Side-chain replacements in a minibinder against a Hyphomicrobiales metal-binding protein

The target is a metal-binding protein from Hyphomicrobiales, with the sequence: MTSPANAAPILSRTLSIADVPGDGTTVRIVATEAERTALAADLDLPAIHRLEAEVTVKPWSRTGFIMEGRVSADITQTCVVSLDPVEAKVDETIEVKFAPEAEEESWLKRLAAAAEADPEATGEDPPDFFAGGTLDPGAVVEQQFVLGIDPYPRKPGAAFDAAAYGAAEPEEAKPSPFAALAKLKKD

The starting design is a 64-residue minibinder: MRWRLDRIYGFLYRRNGEWYLAIIYPEDERGPRYVIKKIRLTREEAEYLMRNRDDPEVILPFLR

All structures and binding outcomes described here are computed predictions, and none has been measured.

The first mutant combines Y13N, G17E and L41V, and it ranks far lower than the starting design. Binder Y13, on the second strand, hydrogen-bonds to target E104 and lies against E104, P126 and F129, while the binder's loop residues G17 and L41 only graze the target's N-terminal region. The mutant cannot be placed reliably on the target, so its contacts are unknown. Asparagine is probably too small and polar to fill the space of the tyrosine ring, although the other replacements may share the blame. The starting sequence remains the working design.

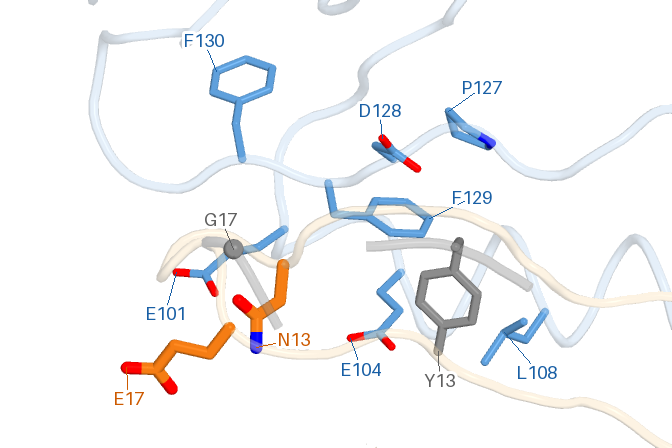
Y13N and G17E, overlaid on the working design's pose near target E101, E104 and F129, with old side chains in gray, new ones in orange and target residues in blue. Here and below, any dashes link polar atoms that lie close in one sampled model; the text counts only contacts that most of the models share.

Y34F, on the fourth strand, leaves predicted binding essentially unchanged. Either ring rests against target E116, which suggests that the tyrosine hydroxyl contributes little. The replacement is not carried forward.

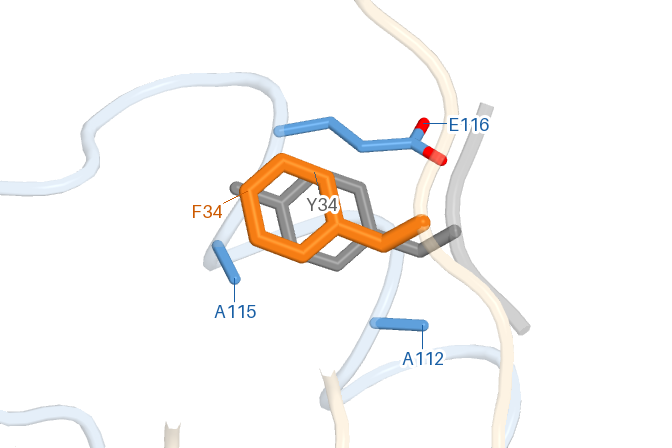
Y34F beside target A112, A115 and E116.

Y34K together with R53E gives a large predicted loss and is discarded. No dependable model of the complex emerges. Lysine might be expected to pair with target E116, but it removes the flat ring that lay against that residue. Binder R53 sits in a loop without a stable target contact, yet reversing its charge could be unfavorable against an acidic partner. The two effects cannot be separated.

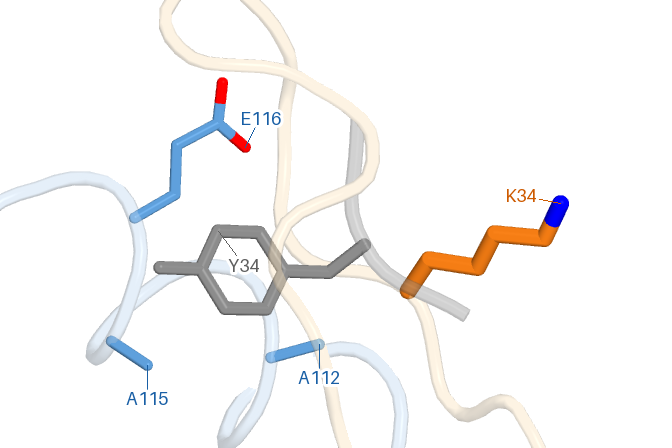
Y34K, overlaid on the working design's pose, with target A112, A115 and E116.

The mutant carrying F11W, L12H and P32K is expected to reduce affinity. On the second strand, W11 meets the same target residues as F11, namely L111 and P126, while H12 gives up the light touch of L12 on P126. Binder loop position 32 brushes target E116 both before and after. Farther away, the binder's helices lose packing against target F178 and L181. The bulk of tryptophan, a polar residue in the strand or the loss of a loop-stiffening proline could each be responsible, and none is kept.

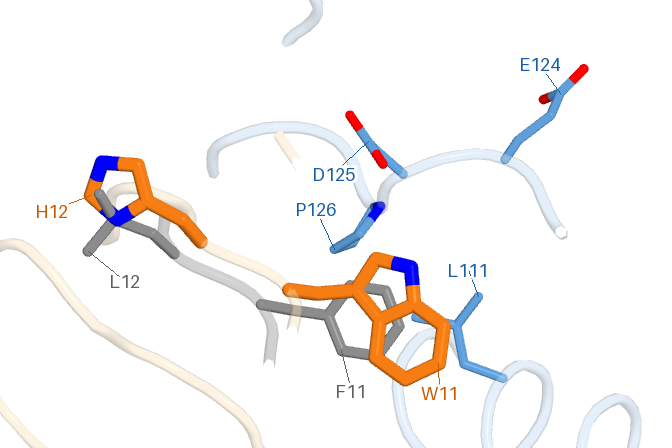
F11W and L12H near target L111, E124, D125 and P126.

With E45Q, in the first helix, the ranking hardly moves, and the working design stays as it is. Binder E45 lies against target L181, whereas the neutral glutamine finds no lasting partner. Packing of binder Y48 and P61 on target F178, and of binder F62 on target L181, also disappears. That this comes at no evident cost suggests that the target's C-terminal segment contributes little.

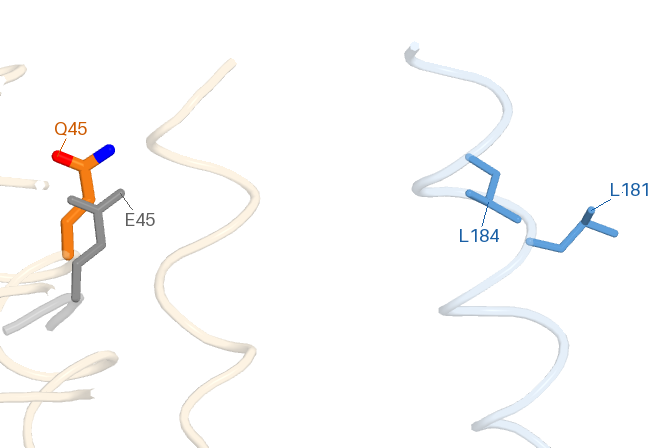
E45Q with target L181 and L184.

R14Y, on the second strand, is predicted to impair binding and is set aside. The backbone at this position keeps its hydrogen bonds to target D128 and F129, and the tyrosine adds packing against target Q143, while some contacts with the target's C-terminal segment lapse. These changes do not readily explain the loss. One possibility is that a bulky, uncharged ring is a poorer neighbor than arginine for the acidic D128.

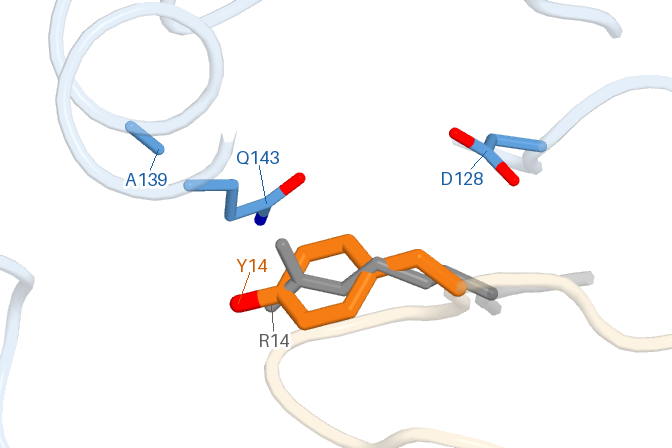
R14Y among target D128, A139 and Q143.

The E18D mutant ranks level with the working design and is not adopted. Shortening this third-strand side chain preserves its charge but withdraws it from target N6, so that contact appears dispensable.

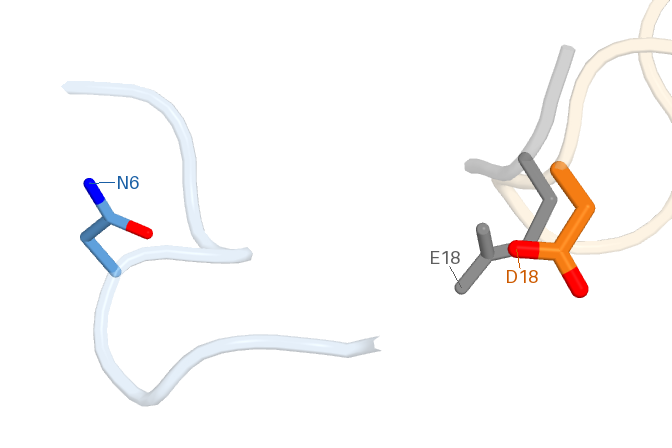
E18D next to target N6.

Pairing Y13K with T42L produces a large predicted loss. Binder K13 forms a salt bridge with target D128 and touches P127, but it gives up the tyrosine's hydrogen bond to E104 and its packing on E104, P126 and F129. Nearby, binder N16 loses its backbone hydrogen bond with target F129. Binder loop position 42 only skims target A5 with either side chain, making Y13K the likelier cause. A new charge pair apparently cannot make up for a well-seated ring, and both replacements are dropped.

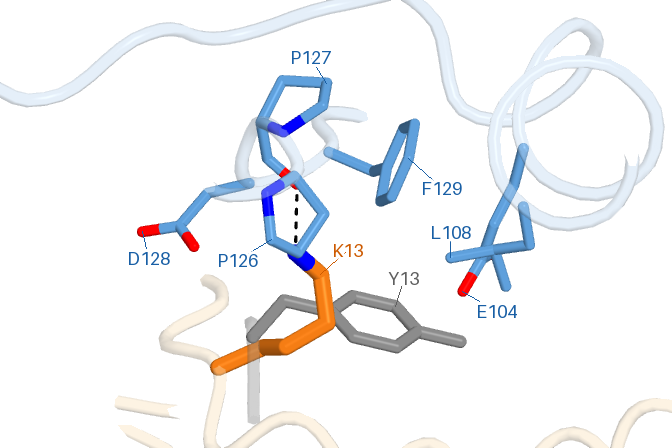
Y13K with target E104, P126, P127, D128 and F129.

Y13M with M50I is expected to reduce affinity sharply, so the working design is retained. Binder M13 keeps nonpolar contact with target P126 and F129 and reaches L108, but it offers no hydroxyl to E104. In the first helix, I50 rests on target L147 as M50 does, although the adjacent binder R51 loses its hydrogen bond to the backbone of target V146. A beta-branched residue in a helix may carry its own cost. Still, three different mutants lacking Y13 rank far lower, which points to a need for its ring, its hydroxyl or both.

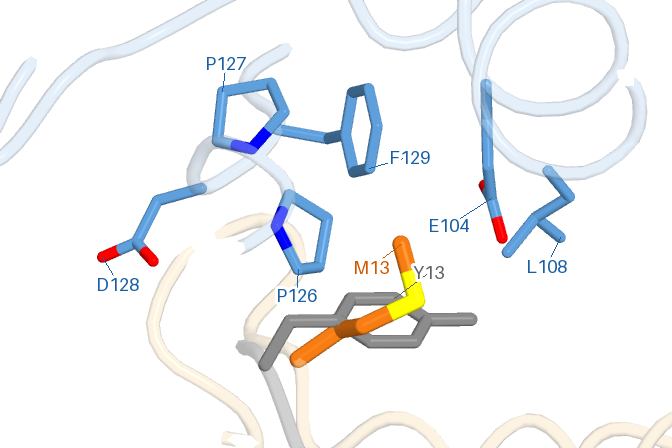
Y13M with target E104, L108, P126 and F129.

Y9N and R64E together bring neither a predicted gain nor a loss, and they are not retained. Binder Y9, on the second strand, lies against target A115 and P119 and hydrogen-bonds to the P119 backbone, whereas the smaller asparagine scarcely reaches A115. At the binder's C-terminus, E64 loses the faint contact of R64 with target K185 and K186, and the reversed charge yields no stable salt bridge.

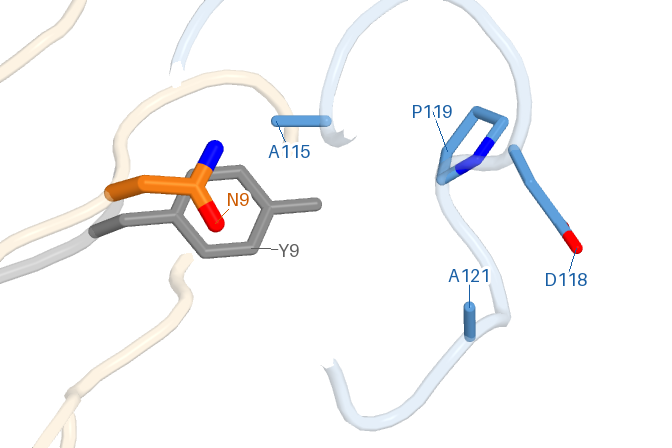
Y9N near target A115, D118 and P119.

Y9I alone ranks about the same as the working design, which again stands. Isoleucine maintains the packing on target A115 but loses both the packing and the hydrogen bond at P119. Taken with the previous mutant, this suggests that binder position 9 tolerates quite different side chains.

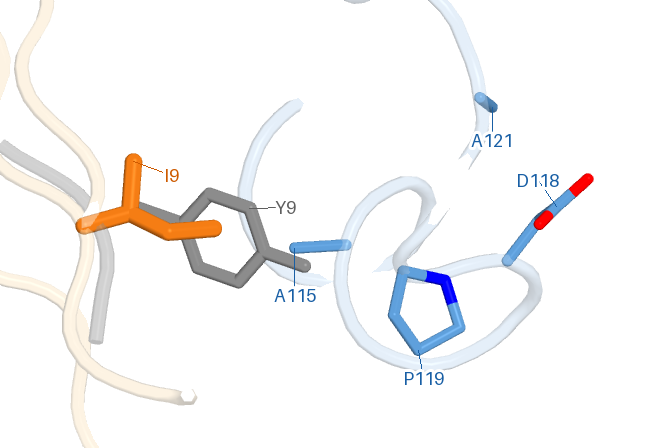
Y9I near target A115, D118 and P119.

F11Y, on the second strand, gives a predicted gain. The ring stays against target L111 and P126, and the added hydroxyl hydrogen-bonds to the backbone of target T122. Binder R4 and Y9 also come to rest on T122. Tyrosine plausibly suits this site because it preserves the fit of phenylalanine while presenting a polar group to the target's loop. As the only replacement, it can be credited with the gain, and this mutant becomes the working design.

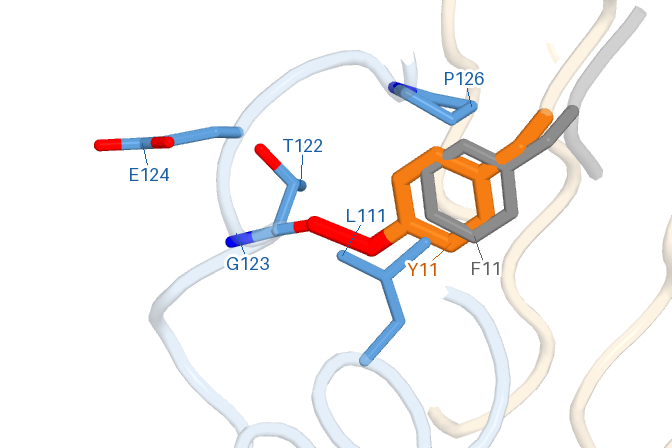
F11Y with target L111, T122, G123 and P126.

Adding E44K and L60H makes no appreciable difference to predicted binding, and neither is kept. Binder position 44, in the first helix, has no steady partner with either charge. In the second helix, H60 gains a contact with target A180 that leucine lacks, again in the C-terminal segment that seems to matter little. The hydrogen bond from binder Y11 moves from the backbone of target T122 to that of G123.

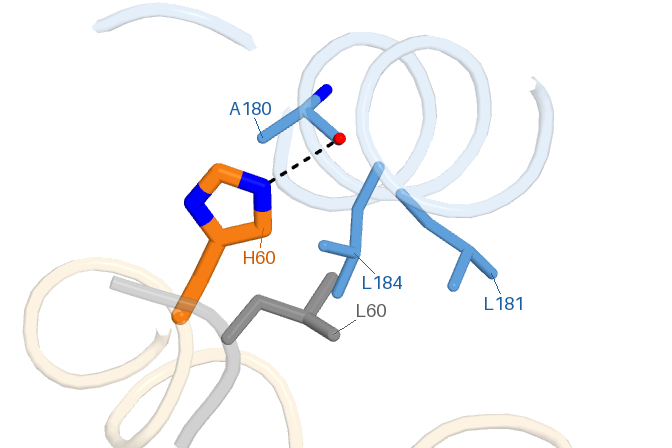
L60H beside target A180, L181 and L184.

Y34F, now made in the presence of Y11, ranks on a par with the working design and is not taken up. Binder Y34 here touches target A115 and E116 and makes a backbone hydrogen bond to E116, while F34 keeps only the packing on E116. Binder Y11 also loses its hydrogen bond to target T122 without evident penalty, so that particular bond may not fully explain the benefit of F11Y.

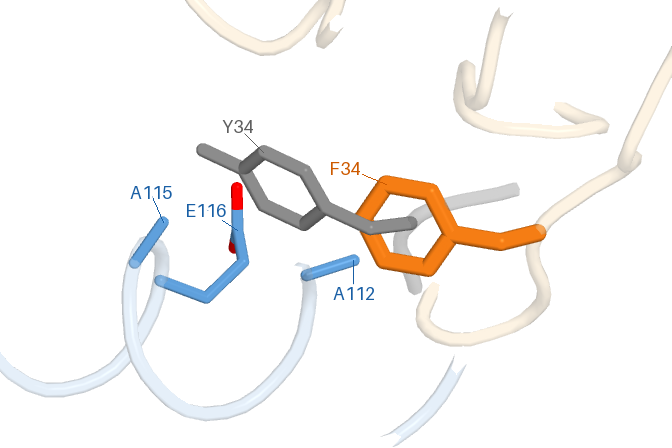
Y34F in the Y11 design, with target A112, A115 and E116.

The combination of R14T, Y20R and Y34F is predicted to improve binding. Binder T14 preserves the backbone hydrogen bonds to target D128 and F129 and exchanges the arginine's salt bridge with D128 for a side-chain hydrogen bond. A positive charge thus seems unnecessary here, and a compact polar residue may fit where tyrosine does not. On the third strand, Y20 has no stable target contact, but R20 forms a salt bridge with target E104. Binder F34 still lies against target E116.

The binder also shifts on the target, with its R4 taking over from its Y9 in packing on target P119. Since Y34F alone is neutral, R14T, Y20R or both probably supply the gain, though neither is tested singly. All three replacements enter the working design.

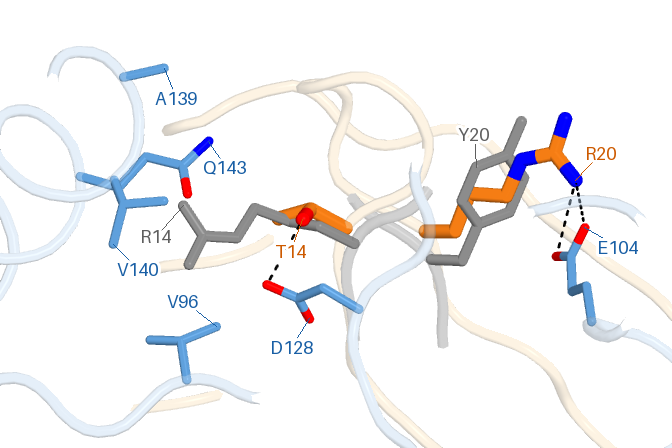
R14T and Y20R with target E104, D128 and Q143.

K38Y with M50H is expected to enhance affinity. On the fourth strand, K38 touches only target L108 in the working design, whereas Y38 spreads across both E104 and L108, plausibly because a broad ring covers this helix face more fully. Binder H50 retains the methionine's contact with target L147. In the same region, binder W19 gains packing on L147, and binder R43 and E47 on target V146, while elsewhere binder R15 loses packing on target E101 and F129. Either replacement could account for the result, and both are carried forward.

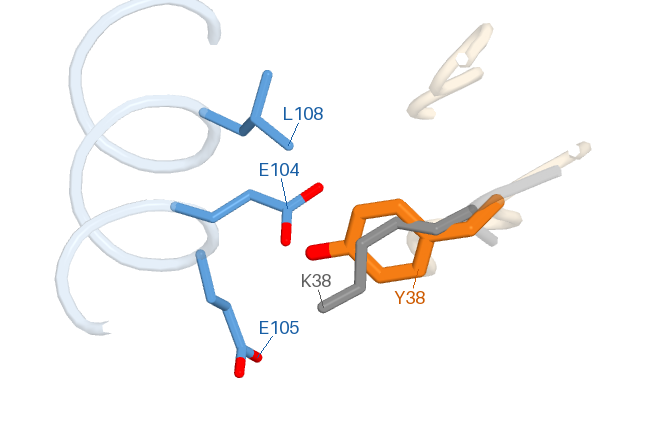
K38Y against target E104, E105 and L108.

This last mutant is the best design overall. It carries F11Y, R14T, Y20R, Y34F, K38Y and M50H, ranks far higher than the starting design and has a confidently predicted interface. Its sequence is: MRWRLDRIYGYLYTRNGEWRLAIIYPEDERGPRFVIKYIRLTREEAEYLHRNRDDPEVILPFLR

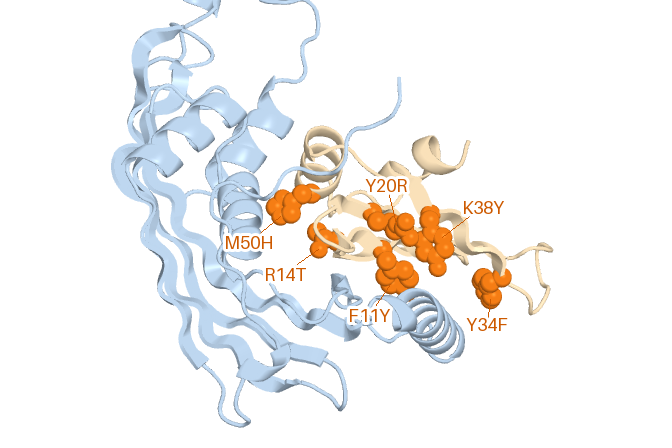
The whole final complex, with the target in pale blue, the binder in pale orange and the side chains that differ from the start as orange spheres.

The predictions favor a binder whose second strand and adjoining loop pair with the target strand at D128 and F129, through backbone hydrogen bonds from binder positions 14 and 16. Tyrosine is preferred at binder position 13, where it packs against target P126 and F129 and hydrogen-bonds to E104. It is also preferred at position 11, where it covers target L111 and P126 and gives the only gain traced to a single replacement. Position 14 appears to suit a polar side chain able to engage target D128, such as threonine or arginine.

Around this core, the favored design covers target L108 with aromatic and nonpolar side chains, including binder A22, I24, I36 and Y38, and keeps a ring at position 34 against target E116. Its W19 and H50 meet target L147. Arginines answer the acidic surface, with binder R15 and R20 at target E104, binder R2 at target D125 and binder R43 at target D42. Several of these roles rest on modelled contacts alone or on replacements made in combination.

Binder positions 9, 18, 44, 45, 60 and 64 tolerate the replacements tried, and contacts with the target's C-terminal segment seem to offer little. The predictions argue against tyrosine at binder position 14 and, on the less direct evidence of combined mutants, against tryptophan at 11, lysine at 34 and, most of all, giving up the tyrosine at 13.